# Reading an antibody interface with a DUF2442 protein

The starting design is an antibody Fv modelled against a DUF2442 domain-containing protein from Chromatiaceae, its loops lying across the target's strands and an adjoining turn.

Target: MNIPKVQSAIPQEGHFLVVLFSNGKRKKYDINRLTEREMFLPLQNPAFFRNVSVEPGGHAVSWNSEIDISEYELWQNGEEMP

Starting design: VH: EVQLVQSGAEVKKPGSSVKVSCKASGGSFSPLDFSWVRQAPGQGLEWMGVIILVFGTINYAQKFQGRVTITADESTSTAYMELSSLRSEDTAVYYCARPDPQESVFAFLYWGQGTLVTVSS VL: NFMLTQPHSVSESPGKTVTISCTRSSGSIGDNYVQWYQQRPGSAPTTVIYENSKRFSGVPDRFSGSIDSSSNSASLTISGLKTEDEADYYCQSFTFEELIVVFGGGTKLTVL

A model of the two together, with the target as the first chain:
């Protein structure tokens, strides 16, 4: 099964992303899974976190050239919508 | 459990507009997503457009671009479809449909009962 | 945009198996989920299969869905046909780049 690409990602309160994938599925991804890792610590800043974008081709979401999350991570570790 | 209840049948004159409502009940509907599908007498299903509210996405089939407006009211869990400049060819049953939140947005798992709109002079 | 082509009608005897095809004109059938809907006369459509092969709640396991990349098509298979299966069946898919949904033309199933 192919990993779907990211179509859209919307930051939500509580440091979650709601992600729409190319297969039409939606998942809620908890950023706090990553903030134990030093490279992701800047995401604890709400203004920085909200400035997320989808990379061309939908292979990742990113905040700058060094901080991104792959479509694989968002898909595999995202939670189904309630 | 999940129910989609649509507004009642309407008879309209050519050139007028119609607005059909679709109220969702019996479940959690975040995010709020609806598609509208119509079926002319003796014909197949025809998709008209979608609203995916949390992402701010509204998109229409090219055939209806400029005549259809789809909106939603989160506070009442109700979607609306308005079709303007009605013609006799717009006589059809209009359905709302939607997915479960955990499924594909275009997997129409729940359907409204349909609203007959008749356009005649 | 793309089209989904279904046979206009199919028929089969009670207890037998029927397959309804749904062929995609452009783009890969495997790239976007296929749904199947049943519609009895005078009624709203109901969902039989979604996401290629998943049965919706309450649908008997004699209904199954599949896709075939080589023919670029989807199939709805109904085994153990019952007279109550007599209905119109529509396949549906989409393109997510354009956010466009397409239905097949529908297939009238007659159980003789």
């Amino acid at each position: 099964m192919n990993i779907p690409k990211v179509q859209s990602a919307i930051p939500q309160e509580g440091h979650f992303l709601v992600v729409l994938f190319s297969n039409g599925k939606r998942k809620k991804y908890d950023i706090n899974r990553l903030t134990e890792r030093e490279m992701f610590l800047p995401l604890q800043n709400p203004a920085f976190f909200r400035n997320v974008s989808v990379e061309p081709g939908g292979h990742a979401v990113s905040w700058n050239s060094e901080i991104d999350i792959s479509e694989y991570e968002l898909w595999q570790n995202g939670e189904e919508m309630p | 459990e999940v129910q989609l209840v649509q507004s009642g049948a309407e008879v309209k004159k050519p050139g007028s507009s119609v607005k059909v409502s679709c109220k969702a009940s019996g479940g959690s509907f975040s995010p709020l997503d609806f598609s509208w599908v119509r079926q002319a007498p003796g014909q197949g299903l025809e998709w008209m457009g979608v609203i995916i509210l949390v992402f701010g996405t509204i998109n229409y089939a090219q055939k209806f671009q400029g005549r259809v407006t789809i909106t939603a009211d989160e506070s009442t869990s109700t979607a609306y479809m308005e079709l303007s400049s009605l013609r006799s060819e717009d006589t059809a049953v209009y359905y709302c449909a939607r997915p479960d939140p955990q499924e594909s947005v275009f997997a129409f798992l729940y359907w409204g009962q349909g609203t007959l709109v008749t356009v005649s002079s | 945009n793309f089209m989904l082509t279904q046979p206009h009608s199919v028929s089969e005897s009670p207890g037998k198996t029927v397959t309804i095809s749904c062929t995609r004109s452009s783009g890969s059938i495997g790239d976007n989920y296929v749904q199947w809907y049943q519609q009895r006369p005078g009624s709203a459509p109901t969902t039989v299969i979604y996401e290629n092969s998943k049965r919706f709640s309450g649908v008997p396991d004699r209904f199954s869905g599949s896709i075939d990349s080589s023919s670029n098509s989807a199939s709805l298979t109904i085994s153990g046909l019952k007279t109550e299966d007599e209905a119109d069946y529509y396949c549906q898919s989409f393109t997510f780049e354009e956010l466009i949904v397409v239905f097949g033309g529908g297939t009238k199933l007659t159980v003789l």

Binder residues carry H: (heavy) or L: (light), target residues have no prefix, and numbering is sequential along each chain. Structures and binding changes alike are computed, not measured, and reflect how a predictive model rates each mutant's interface.

CDR-H3 hydrogen-bonds along the target from Asn23 to Arg26. H:Asp33 forms a salt bridge with Arg26, while H:Glu103 and L:Glu51 both pair with Lys25. H:Phe55 covers a largely hydrophobic patch around Ile10, Val18 and Leu20, and H:Pro31 rests on Met81 in the target's tail.

## Around Lys25 and Arg26

What happens to binding with H:E103W/L:Y33V?

Result: Predicted affinity decreases sharply. H:Glu103 pairs with Lys25 and bonds to Arg26 through its backbone, while L:Tyr33 lies against Asn23 and Lys25. The mutant cannot be placed reliably. Tryptophan may crowd the site, or valine may leave a gap where the ring sits, but these effects cannot be separated.

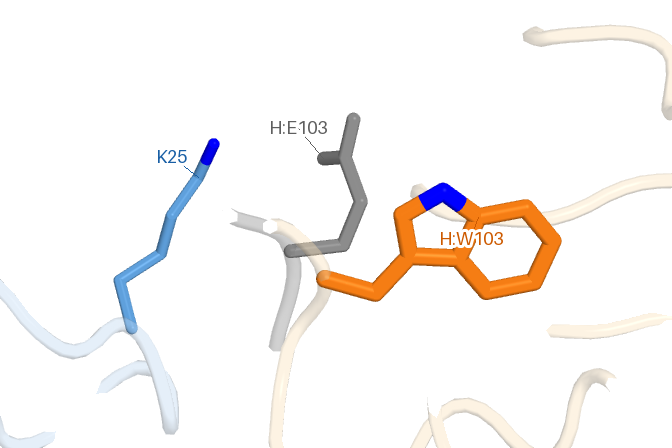
H:E103W is shown beside Lys25, with the old side chain gray, the new one orange and the target blue. The close-ups each come from a single predicted structure, whose polar contacts are dashed; a bond that most other predictions lack is treated as absent in the text.

How does H:D33Y/H:P101R compare with the start?

Result: The pair is predicted to be very damaging. Both original residues engage Arg26, H:Asp33 by charge and H:Pro101 through its backbone. The new geometry is uncertain, but removing an acid and adding a positive charge near an arginine plausibly replaces attraction with repulsion.

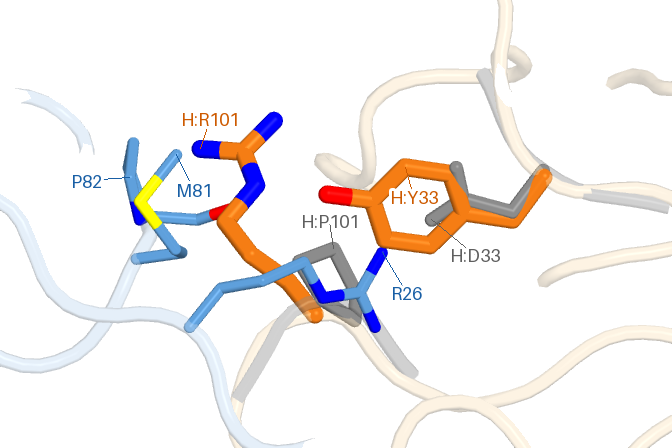
H:D33Y/H:P101R is laid onto the earlier pose, with Arg26, Met81 and Pro82.

What follows from H:S104V/H:V105I in CDR-H3?

Result: This mutant is computed to be unfavorable. H:Ser104 hydrogen-bonds to the Asn23 backbone, and H:Val105 makes a backbone-to-backbone bond with Gly24. Added bulk might disturb this close approach, although there is no dependable pose to show it.

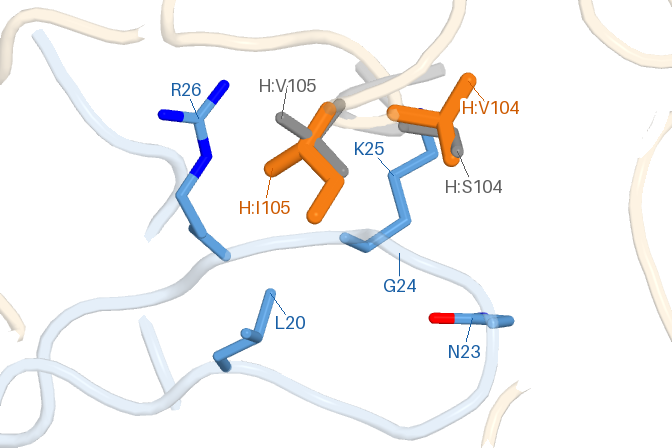
H:S104V/H:V105I appears with Leu20 and the stretch from Asn23 to Arg26.

How does H:S30D/H:D33S/H:F55Y fare?

Result: It is predicted to be severely harmful, and the start remains the running best. H:Ser30 only grazes Pro82, whereas H:Asp33 holds Arg26 and H:Phe55 covers the strand patch. The mutant's placement is unresolved. Losing the salt bridge or burying a hydroxyl could each be costly.

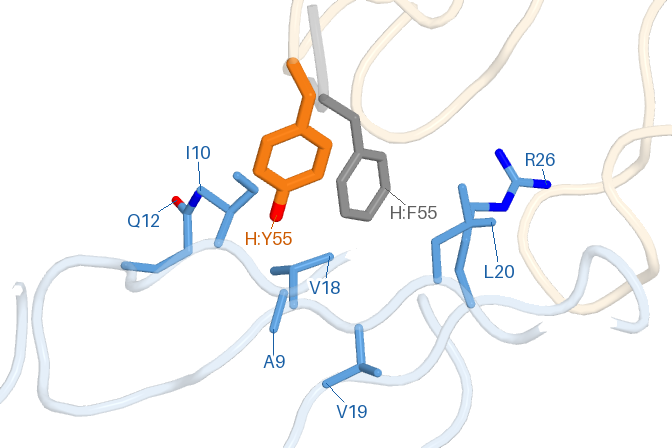
H:F55Y is overlaid on the earlier pose near Ile10, Val18, Leu20 and Arg26.

## The strand face and its borders

What does L:F96V do in CDR-L3?

Result: Predicted affinity increases, making this the running best. L:Phe96 touches Gln7, Leu20, Ser22 and Gly24. Valine gives up Gly24, keeps the others and adds a hydrogen bond from its backbone to Gln7. The smaller side chain probably lets the loop settle closer.

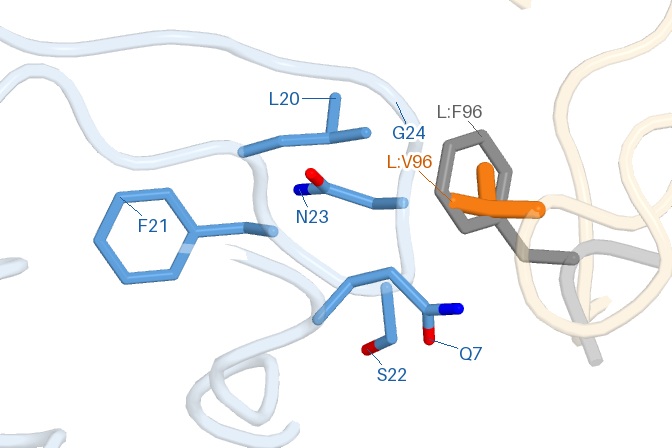
L:F96V is shown with Gln7, Leu20, Ser22 and Gly24.

With L:Val96 in place, what is the effect of H:P99S?

Result: The edit is predicted to be tolerated, with little change, and is not kept. Proline only brushes Arg26, and serine has no lasting target contact. Elsewhere, H:Ser28 gains a hydrogen bond to the Pro82 backbone without evident benefit.

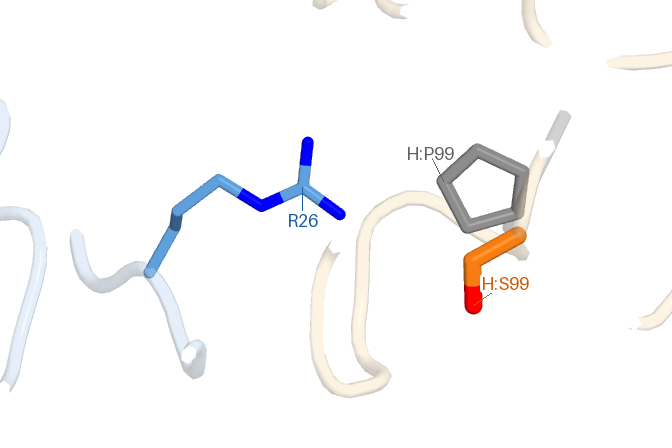
H:P99S is shown near Arg26.

What about the combination H:T57L/H:P99S?

Result: It is predicted to be advantageous, and both edits carry forward. H:Thr57 makes no consistent contact, whereas leucine just reaches Ser8 and Leu20. H:Ser99 skims Arg26, as proline does. Since H:P99S alone is neutral, leucine is the likely contributor, alone or together with serine, perhaps by extending the hydrophobic cover.

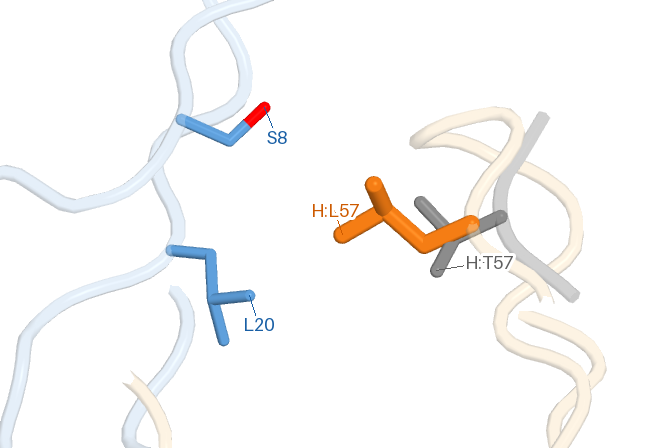
H:T57L appears beside Ser8 and Leu20.

How does that position respond to H:L57R?

Result: Predicted affinity decreases, so leucine stays. Arginine replaces the light contacts to Ser8 and Leu20 with a hydrogen bond to Ser8. That bond may not repay the cost of holding a flexible, charged side chain beside a nonpolar surface.

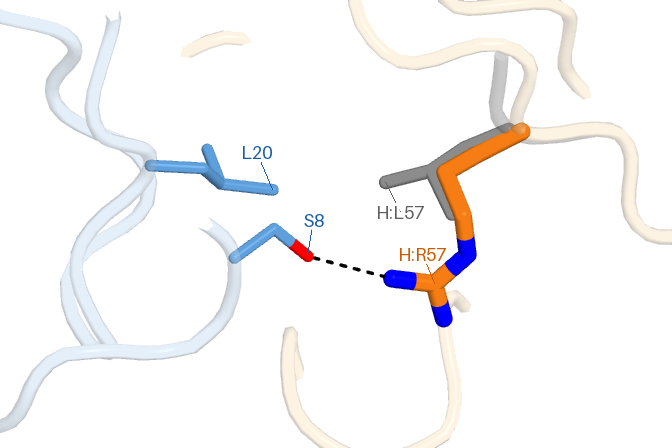
H:L57R is drawn with Ser8 and Leu20.

What comes of H:V54I, also in CDR-H2?

Result: The edit is predicted to be harmless but brings no gain, and valine stays. Valine lightly touches Ile10, Gln12 and Val18, while isoleucine sits more firmly against Gln12 and Val18. The contacts do not explain why closer packing earns nothing.

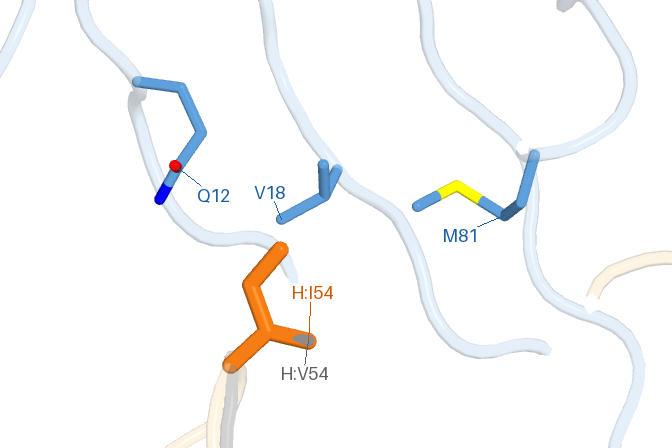
H:V54I is shown with Gln12, Val18 and Met81.

## The heavy-chain loops across tail, turn and strands

What is the effect of H:S28I/H:P31Y/H:E103A?

Result: The combination is computed to be favorable and becomes the running best. H:Ile28 packs against Pro82 in place of serine's hydrogen bond. H:Tyr31 spans Val18, Met81 and Pro82, where proline meets Arg26 and Met81. H:Ala103 loses the Lys25 salt bridge but retains its backbone bond to Arg26.

The neighbors adjust too. H:Val54 settles on Val18, H:Ser99 bonds to Arg26 and the H:Gln102 backbone bonds to Lys25, while Asn23 loses its bond from H:Ser104 and its packing with L:Phe94. Better coverage of the tail is a plausible cause, though no edit is isolated. Evidently this mutant can do without the H:Glu103 salt bridge.

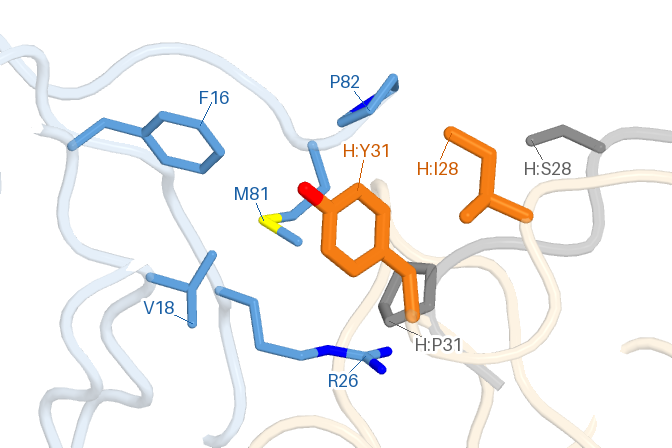
H:S28I/H:P31Y appears with Phe16, Val18, Arg26, Met81 and Pro82.

At the turn, what does H:S104T change?

Result: Predicted affinity holds about level, and serine is retained. Threonine preserves the Gly24 packing and adds hydrogen bonds to the backbones of Asn23 and Gly24. Such bonds may simply replace ones made with water.

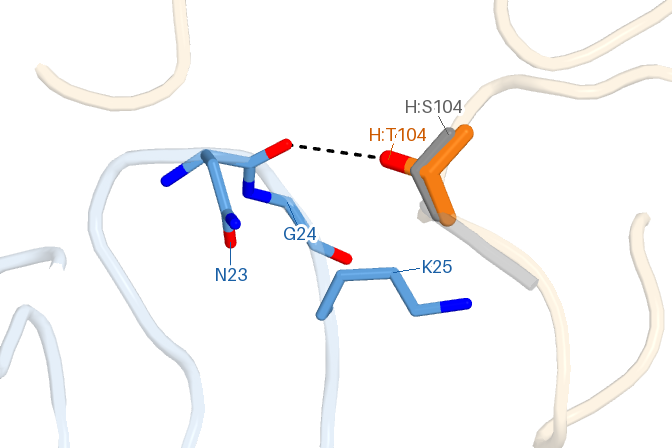
H:S104T is shown against Asn23, Gly24 and Lys25.

How does H:I28M/H:F55L/H:D100R compare with the running best?

Result: It is computed to be strongly unfavorable. H:Met28 loses hold of Pro82. H:Leu55 keeps Ile10, Val18 and Leu20 but misses Ser8, Val19 and Arg26. H:Arg100 preserves aspartate's backbone bond to Arg26, while H:Ser99 loses its own bond there. Thinner packing and extra positive charge near Arg26 may both contribute.

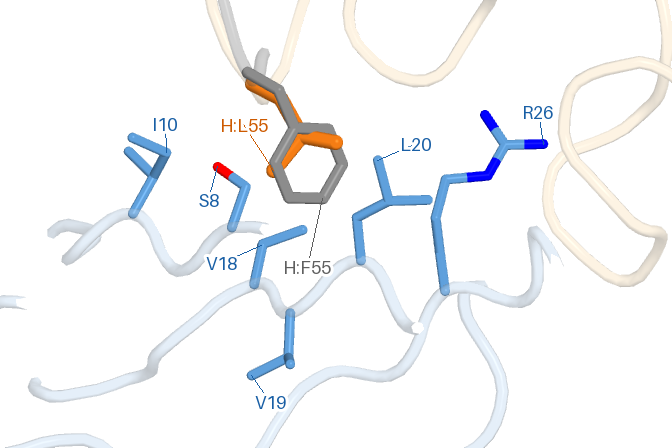
H:F55L is drawn with Ser8, Ile10, Val18, Val19, Leu20 and Arg26.

What happens with H:Y31K/H:S104P?

Result: The pair is predicted to be damaging. Lysine only grazes Arg26, Met81 and Pro82, giving up tyrosine's packing on Val18 and the tail. H:Pro104 still meets Gly24 and adds Lys25. The contacts of H:Ile28 with Pro82, H:Val54 with Val18 and H:Ser99 with Arg26 also disappear. The tyrosine may support this whole cluster, though proline could also distort CDR-H3.

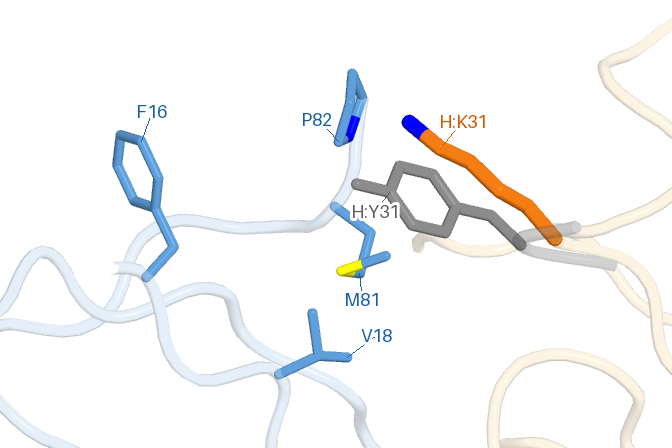
H:Y31K appears among Phe16, Val18, Met81 and Pro82.

What does H:F55I do on its own?

Result: Predicted affinity decreases. Isoleucine holds Ile10 and Leu20 but loses the ring's contacts with Ser8, Val18, Val19 and Arg26. H:Ser104 regains its bond to the Asn23 backbone without making up the difference. This single edit suggests that the patch needs breadth as well as hydrophobicity.

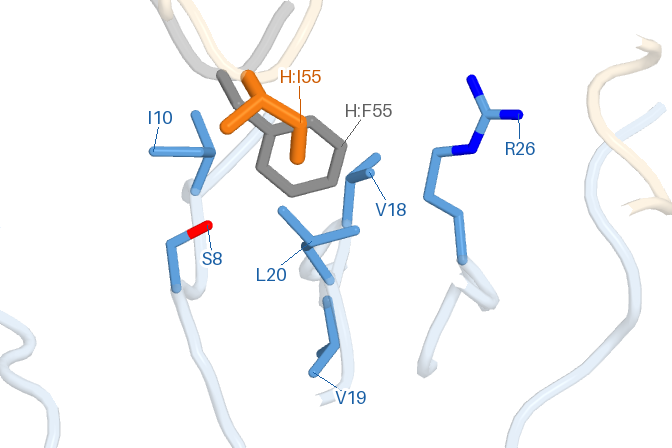
H:F55I is shown over Ser8, Ile10, Val18, Val19, Leu20 and Arg26.

## The rim from Asn23 to Lys25

How does the interface respond to H:S104R?

Result: Arginine is predicted to be tolerated, leaving the running best unchanged. It keeps the Gly24 contact, packs against Asn23 and bonds to that residue's backbone. Meanwhile, packing is lost between H:Gln102 and Glu80, H:Val105 and Arg26, and L:Tyr33 and Asn23. Gains and losses may cancel.

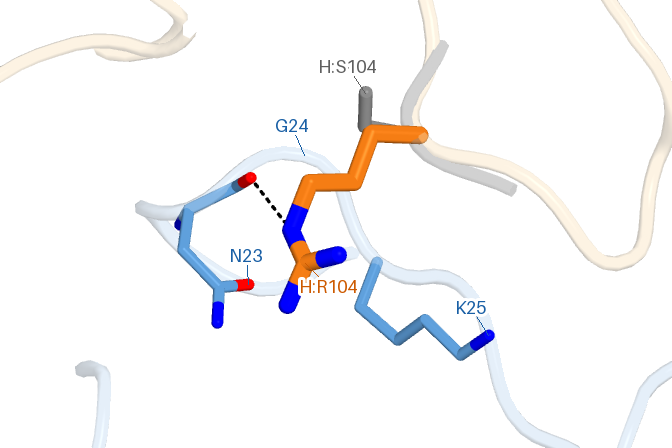
H:S104R is drawn beside Asn23, Gly24 and Lys25.

What is the effect of L:K54N in CDR-L2?

Result: The edit is computed to be neutral and is not adopted. L:Lys54 lies near the similarly charged Lys25, whereas asparagine makes no persistent contact. Any repulsion may already be softened by water or by L:Glu51.

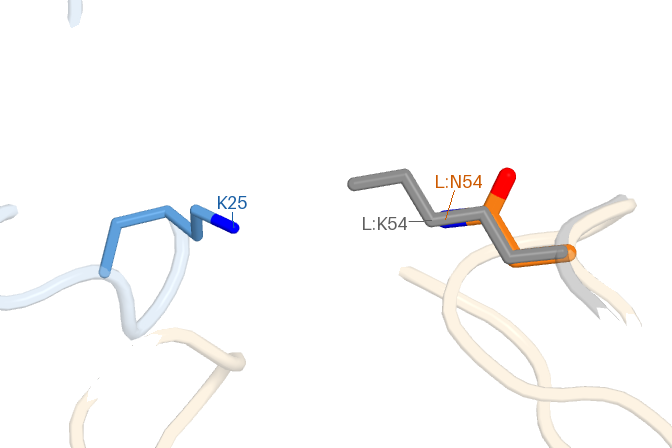
L:K54N is shown near Lys25.

## The whole interface

The best design overall carries H:S28I/H:P31Y/H:T57L/H:P99S/H:E103A/L:F96V. Its interface is modelled with confidence, and its predicted binding is far better than the start's.

Final design: VH: EVQLVQSGAEVKKPGSSVKVSCKASGGIFSYLDFSWVRQAPGQGLEWMGVIILVFGLINYAQKFQGRVTITADESTSTAYMELSSLRSEDTAVYYCARSDPQASVFAFLYWGQGTLVTVSS VL: NFMLTQPHSVSESPGKTVTISCTRSSGSIGDNYVQWYQQRPGSAPTTVIYENSKRFSGVPDRFSGSIDSSSNSASLTISGLKTEDEADYYCQSFTVEELIVVFGGGTKLTVL

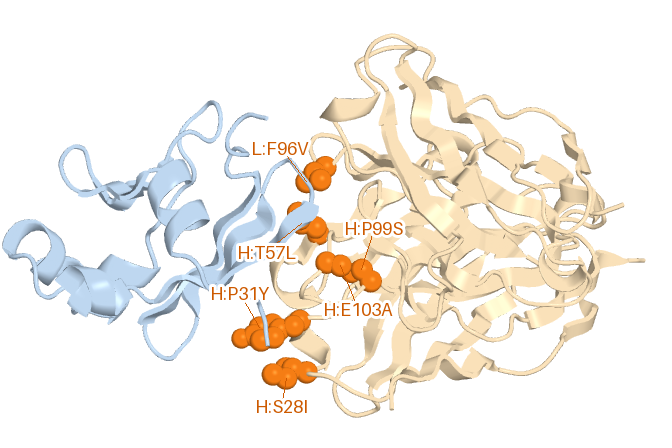
The final complex is shown with the target pale blue, the binder pale orange and the side chains that differ from the start as orange spheres.

The predictions favor broad nonpolar coverage of the strands and tail. That means an aromatic ring at H:Phe55, a hydrophobic neighbor at H:Leu57 and a compact side chain at L:Val96. H:Ile28 and H:Tyr31 cover the tail and are favored as a set with the small H:Ala103.

The favored designs also keep acidic partners for the target's basic residues, H:Asp33 for Arg26 and L:Glu51 for Lys25, along with CDR-H3 backbone bonds from Gly24 to Arg26. There is more freedom at H:Ser104, which accepts threonine or arginine, and at H:Val54 and L:Lys54.

The predictions disfavor a smaller aliphatic residue in place of H:Phe55 and arginine in place of H:Leu57. Evidence from combined edits also cautions against removing H:Asp33, adding positive charge near Arg26 or putting a bulky ring at heavy position 103. An extra hydrogen bond alone does not assure higher predicted affinity.